# Editing a nanobody against DinB

The target was the damage-inducible protein DinB from Bacteroidota: MIKKALLGEFLHEAENTRKILKAIPDSALDWKPSEKNWTTGQLASHIAEVYNWYEPTFNQDTFDMGAYKYDKGDISKTENILAKFEENVANAQKALENSDENTYFNEWKMEMNGNILFPPSPKIQVIRGFLYNHLYHHRGELVVYLRSTGNKVPGLYGPTADDKI

The starting nanobody, numbered sequentially like the target, was: QVQLVESGGGLVQAGGSLRLSCAASESLFDDSLQGWFRQAPGPEREFVATIFGGSGRTYYRNSVKGRFTISRDNAKNTVYLQMNNMKPEDTAVYYCAAVVFDPGKSGKPKMYWGQGTQVTVSS

The two are predicted to dock like this:
Amino acid sequence: MIKKALLGEFLHEAENTRKILKAIPDSALDWKPSEKNWTTGQLASHIAEVYNWYEPTFNQDTFDMGAYKYDKGDISKTENILAKFEENVANAQKALENSDENTYFNEWKMEMNGNILFPPSPKIQVIRGFLYNHLYHHRGELVVYLRSTGNKVPGLYGPTADDKI
Amino acid sequence: QVQLVESGGGLVQAGGSLRLSCAASESLFDDSLQGWFRQAPGPEREFVATIFGGSGRTYYRNSVKGRFTISRDNAKNTVYLQMNNMKPEDTAVYYCAAVVFDPGKSGKPKMYWGQGTQVTVSS
Repeated sequence: MIKKALLGEFLHEAENTRKILKAIPDSALDWKPSEKNWTTGQLASHIAEVYNWYEPTFNQDTFDMGAYKYDKGDISKTENILAKFEENVANAQKALENSDENTYFNEWKMEMNGNILFPPSPKIQVIRGFLYNHLYHHRGELVVYLRSTGNKVPGLYGPTADDKI
Repeated sequence: QVQLVESGGGLVQAGGSLRLSCAASESLFDDSLQGWFRQAPGPEREFVATIFGGSGRTYYRNSVKGRFTISRDNAKNTVYLQMNNMKPEDTAVYYCAAVVFDPGKSGKPKMYWGQGTQVTVSS
């Protein structure tokens, strides 16, 4: 029940994320709103990386972020960011499909180089906040980045100003 | 290149209060996590309290819950640890820490540490 709902949401929202990522022209990738913000390319690459966190969240009891290996590739081109996104989404889908929903209310913890970062939390709360809501938060930011660079914004949940109705 | 500077450590009597400050050299991104760790004589550094940059959600070690409060002042790039009703077992070097995603390295997090401040609780 819970697993089926999470998978359905994952598939639908991954398609929405793909639409937004595809809308980024290479010329927008170096833009940022302020020195306190990521560039468009950095934000997009981070969105793609969150999908690498599905396996340790769904299928392990502990995630040590310091031991996690990642190769972001060349983020100066949207096609490279999209390639990483597709690889990571495919792996995340597999992780979710292989997960055991009987474990979703078990405790889960995050570490950084062996240092516990917060007390163990129910895995389902981490899945919601650390993976799903986290992606939607950043995707919402990316929409603003597209508008700010003079680019079209795809319709995700309804028409945008760029859609013909 | 985040630099963290602790202040506010010292000697306090049991039952007393002390407030630690941790100033960051720059504003941290929303995905950052900041917190306090401590090390008493012995090999293990232990978690005390953390706060998430974006949500402001806080977490505490059970032994300090209800006595210690972590807070953040974003305008000053400063995280605080208010320590009340202190006990001799709270005696330790307290370290400020931050876990920061480096966007230039595409999401590989990096952990930064302050140099530590001694807190001693006399009985």

All structures and binding effects here were computed predictions, with no experimental measurements behind them.

## CDR3 and the polar residues of CDR1

Step 1 paired K108->R with P109->A in CDR3 and gave a predicted gain. The binder's K108 had only grazed the target, whereas arginine hydrogen-bonded to the backbone of target G66 and A67 and rested against K69. Alanine gave up proline's packing on target M65 and M112, yet nearby binder D102 and S106 formed hydrogen bonds to target Y70 and D71, respectively. Removing the rigid proline may have let the loop settle differently, though this step could not separate the edits. Both entered the working design.

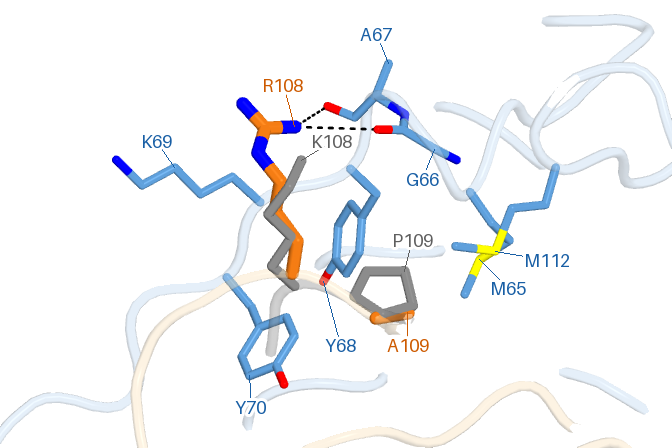
K108->R and P109->A near target M65 to Y70 and M112, with the old binder laid onto the new pose, old side chains gray, new ones orange and target residues blue. The close-ups each come from a single predicted structure, whose polar contacts are dashed; the text follows the consensus of the predictions, so the two can differ.

Step 2 combined D30->E in CDR1 with F101->Y in CDR3, and the score was essentially unchanged. Glutamate, like aspartate, left a negative charge near target E141. Tyrosine traded phenylalanine's contact with target M65 for packing on H46 and Y70 and a hydrogen bond to H46, while binder D102 lost its bond to target Y70. These changes may have offset each other, and neither edit was kept.

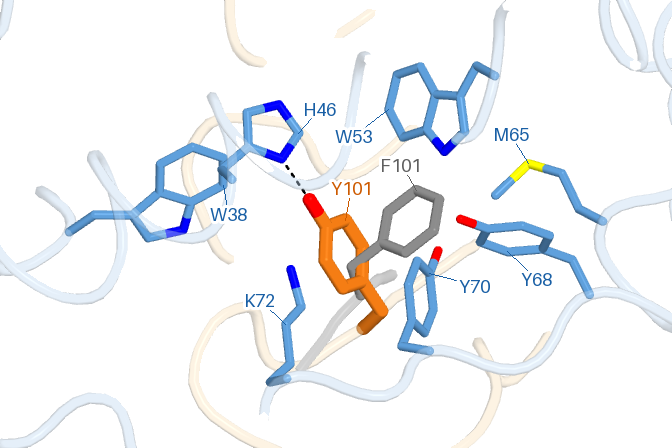
F101->Y among target H46, M65 and Y70.

In step 3, the CDR3 edit G104->S scored above the working design. Glycine had made only glancing contact with target Q42, K72 and I75. Serine hydrogen-bonded to Q42, on a target helix, and binder A109 now packed against target M65. A small hydroxyl side chain apparently suited the glutamine's amide, and S104 was carried forward.

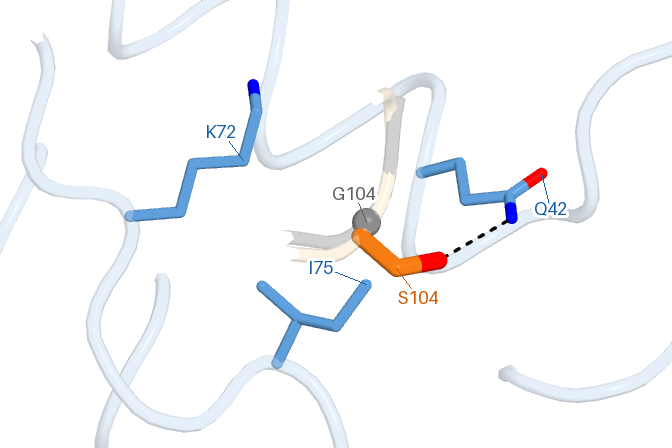
G104->S beside target Q42, K72 and I75.

Step 4 tried S106->D, also in CDR3, and produced a large predicted loss. Serine had nestled against target D71, hydrogen-bonding to it and to the backbone of K72. Aspartate kept none of this and merely brushed target Y70. Replacing a hydrogen-bond donor with a negative charge beside another aspartate probably drove the loops apart, so serine stayed.

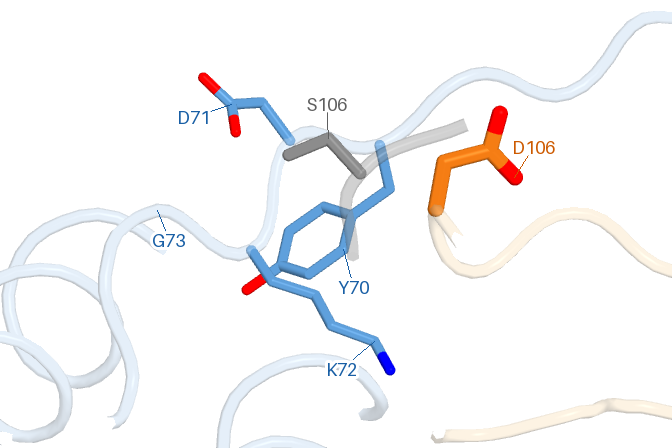
S106->D beside the target loop from Y70 to G73.

Step 5 restored lysine with R108->K and scored level with the working design. Lysine still lay against target K69 and bonded to the backbone of G66, losing the bond to A67. Either long, basic side chain seemed adequate, which suggested that P109->A had contributed more to the gain in step 1. Arginine remained in place.

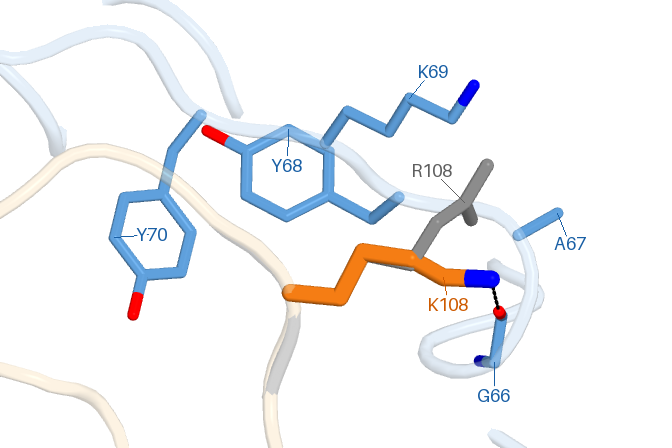
R108->K alongside target G66, A67 and K69.

## CDR1 and CDR2 beside the target's strands

For step 6, F52->H in CDR2 brought neither a predicted gain nor a loss. In this comparison phenylalanine leaned on target F130 and histidine on target H134, while binder L33 picked up target F118. One ring may simply have stood in for another, and the working design kept F52.

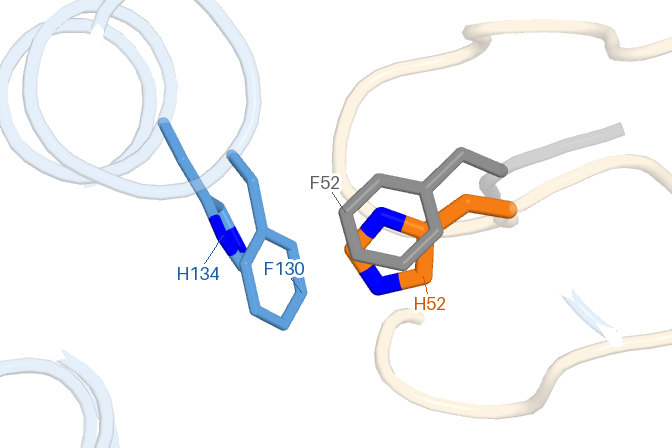
F52->H near target F130 and H134.

Step 7 made the CDR1 edit L33->I, which scored far above the working design. Both side chains packed on L117, in a target strand, so the visible differences lay elsewhere. Binder T50 and F52 now also packed on that leucine, and binder S27 hydrogen-bonded to target K36. Isoleucine branches closer to the backbone than leucine and may have seated its neighbors better around this hydrophobic patch. I33 joined the working design.

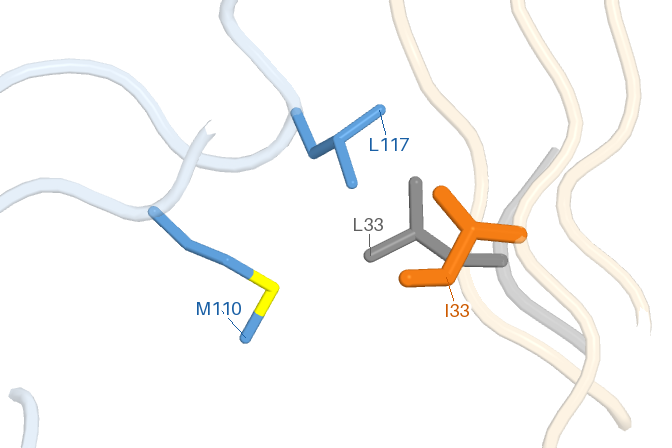
L33->I next to target M110 and L117.

## CDR3 along the target's Y70 loop and strands

Step 8 tested F101->Y on its own, and the result was a predicted loss. The added hydroxyl again came with a hydrogen bond to target H46, and the ring lay on target Y70 and K72 but left M65. Binder D102 and S106 lost their bonds to target Y70 and D71, although binder D31 gained bonds to target histidines. Here, as in step 2, the new polar contact seemed to come at the expense of the loop's existing fit. Phenylalanine was retained.

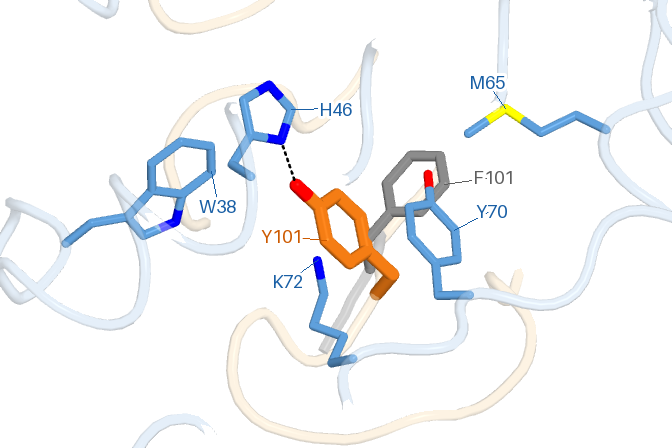
F101->Y amid target H46, M65, Y70 and K72.

With G107->I in CDR3, step 9 fell far below the working design. Glycine had formed a backbone-to-backbone hydrogen bond with target Y70, while isoleucine held no lasting contact with the target. Binder I33 also came away from target L117. The loop probably needed glycine's small size or backbone freedom, and the edit was dropped.

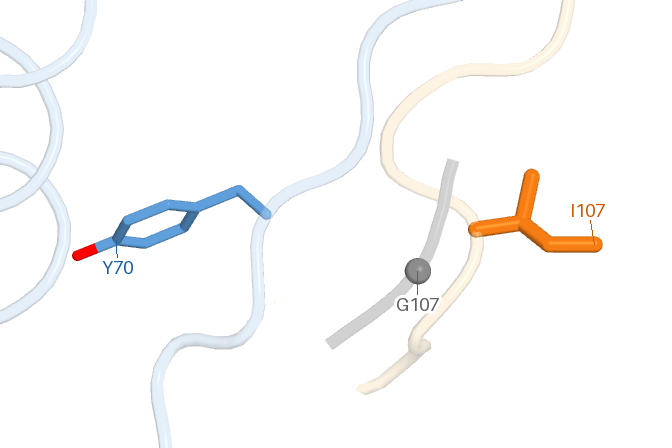
G107->I near target Y70.

Step 10, M111->Q toward the end of CDR3, led to a predicted loss. Methionine had rested on target M112 and N115. Glutamine kept the M112 contact and hydrogen-bonded to target N113, but no longer packed on N115. A polar amide was evidently a poor exchange for a flexible nonpolar side chain along these strands, so M111 stayed.

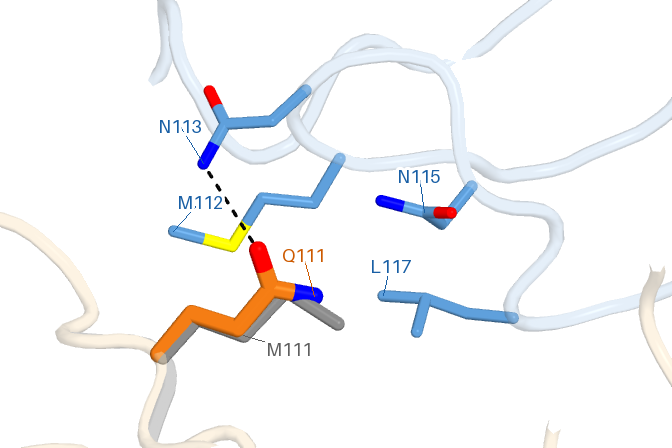
M111->Q beside target M112, N113 and N115.

## Around the target's K36 loop and Q42

Step 11 introduced S27->Q in CDR1 with no appreciable change in score. Serine's hydrogen bond to target K36 gave way to packing by the longer glutamine, and framework residues N74 and N77 of the binder lost their bonds to the same lysine. That particular set of bonds therefore appeared dispensable. The edit was not adopted.

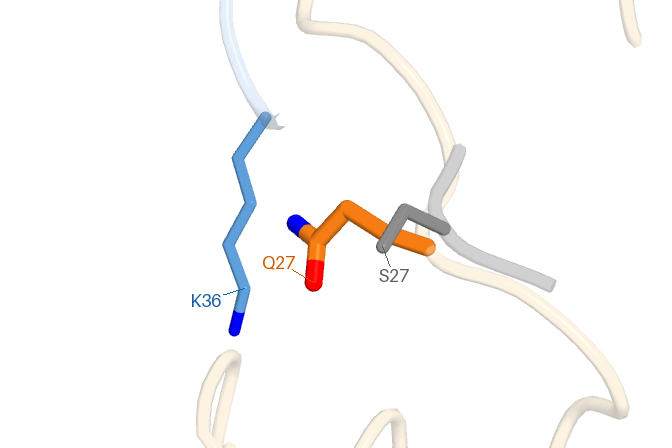
S27->Q next to target K36.

In step 12, S104->R in CDR3 scored below the working design. Arginine scarcely met target Q42, to which serine had been hydrogen-bonded, and binder I33 lost its contact with target L117. Together with step 3, this suggested that the site suited a short polar group better than either no side chain or a long charged one. Serine was kept.

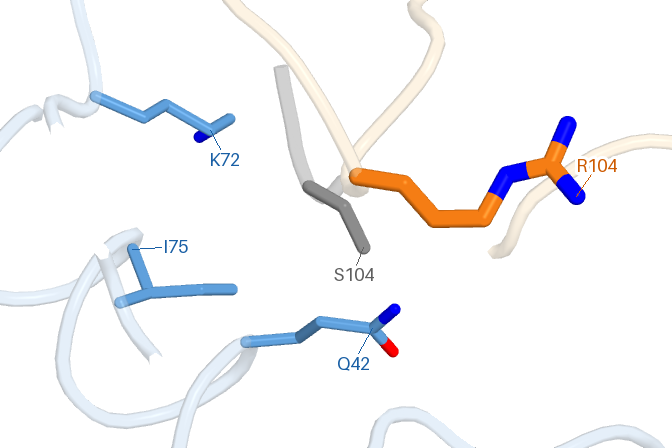
S104->R near target Q42, K72 and I75.

Step 13 left the score about where it was, using F29->L in CDR1. Phenylalanine had covered target N37 and W38, while leucine packed only on W38. Hydrophobic contact with the tryptophan seemed sufficient without an aromatic ring, but the working design continued with F29.

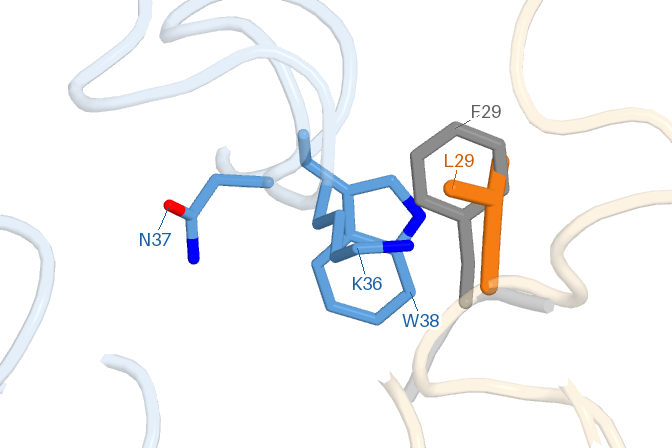
F29->L beside target K36, N37 and W38.

## CDR2 and the length of CDR3

Step 14 joined F52->L in CDR2 with G107->P in CDR3 and gave a large predicted loss. Of target M110, L117 and F118, all contacted by phenylalanine, leucine reached only F118. Proline, which has no backbone NH to donate, lost glycine's bond with target Y70 and found no stable replacement. Step 9 made position 107 a likely cause, but the leucine's share remained unknown. Both edits were discarded.

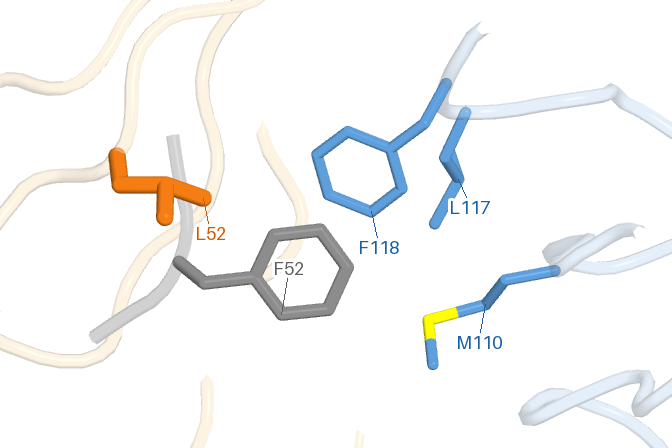
F52->L against target M110, L117 and F118.

Step 15 tried G107->S, which scored far below the working design. Serine preserved the backbone bond with target Y70, packed on that residue and added a hydrogen bond to target E49, so its own contacts did not explain the result. Farther away, binder F29, D30 and I33 lost contacts with target N37, W38 and L117, respectively. Perhaps even a small side chain here altered the loop enough to shift the whole nanobody. Glycine remained.

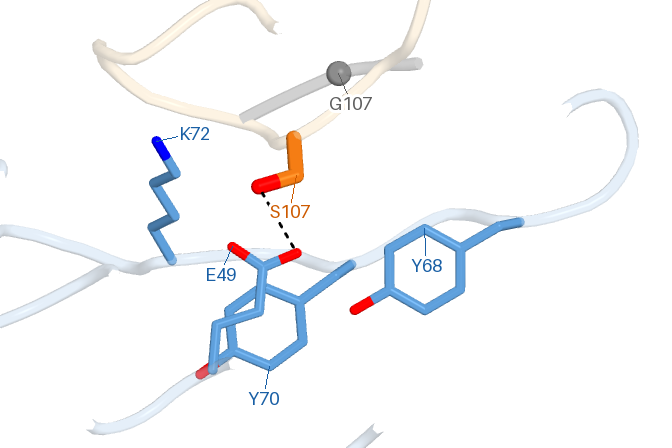
G107->S near target E49 and Y70, with the old binder laid onto the new pose.

In step 16, V99->A near the start of CDR3 resulted in a predicted loss. Valine had packed between target M112 and L117, and the shorter alanine hardly reached either. Binder M111 also slipped off target N115. Trimming the side chain probably left a gap against the hydrophobic strands, and valine was retained.

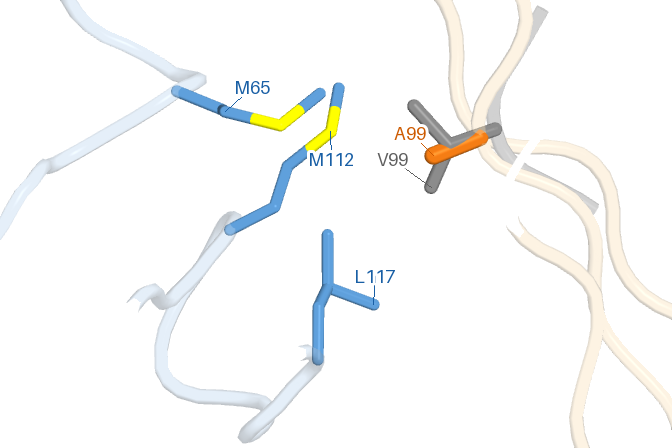
V99->A facing target M65, M112 and L117.

Step 17 made the CDR3 edits F101->N and R108->P, and a large predicted loss followed. Asparagine stayed against target Y70 but lost M65. Proline gave up arginine's bond to the backbone of target A67 and its packing on K69. Binder D102 and S104 also lost their hydrogen bonds to the target. Reduced hydrophobic surface, a stiffer backbone or both could have been responsible, and neither edit was carried forward.

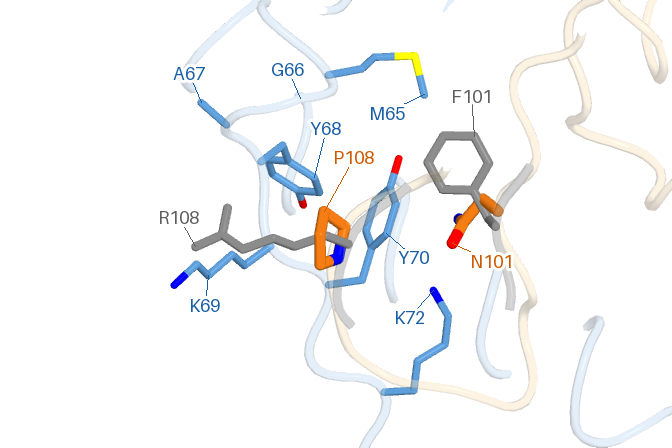
F101->N and R108->P along target M65 to Y70 and K72.

Step 18 placed K105->W in CDR3 and scored far below the working design. Lysine had only skimmed target Y70 and K72, whereas tryptophan packed on target I75 and made a backbone hydrogen bond with K72. However, binder S104 lost target Q42, and binder I33 lost target L117. The bulky ring may have gained local contacts by displacing more useful ones, so lysine stayed.

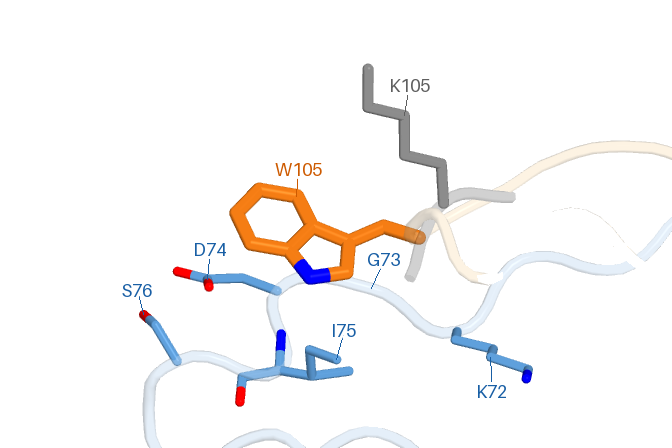
K105->W beside the target loop from K72 to S76.

## The interface as a whole

The best design overall carried L33->I, G104->S, K108->R and P109->A. It scored far above the starting nanobody, and its interface was predicted with confidence.

Its sequence was: QVQLVESGGGLVQAGGSLRLSCAASESLFDDSIQGWFRQAPGPEREFVATIFGGSGRTYYRNSVKGRFTISRDNAKNTVYLQMNNMKPEDTAVYYCAAVVFDPSKSGRAKMYWGQGTQVTVSS

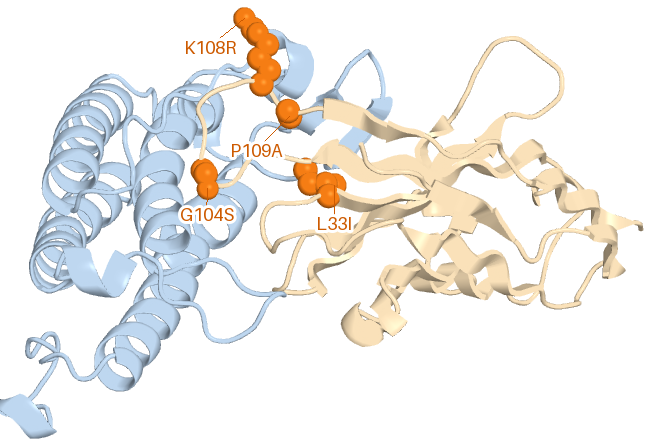
The whole final complex, with the target pale blue, the binder pale orange and side chains that differ from the start as orange spheres.

The predictions favored close nonpolar packing on the target's strands, around M112, L117 and F118. Isoleucine at binder position 33 gave the largest predicted gain, valine at 99 scored above alanine, and methionine at 111 scored above glutamine. Binder position 52 accepted either phenylalanine or histidine in the setting tested.

Along the target stretch from M65 to K72, the predictions favored a CDR3 with phenylalanine at 101, serine at 106 and glycine at 107, followed by arginine or lysine at 108 and probably alanine at 109. Serine at binder position 104 supplied a short polar partner for target Q42. The CDR1 edge near target K36 and W38 was more tolerant, accepting glutamine at 27 and leucine at 29.

The edits to avoid, by these predictions, were replacing binder G107, placing a negative charge beside target D71, putting bulky side chains at binder 104 or 105, and shrinking or adding polarity to the side chains facing target M112. New local contacts often accompanied a predicted loss, so the computed preference was for side chains that preserved the fit at both the target's Y70 loop and its L117 patch.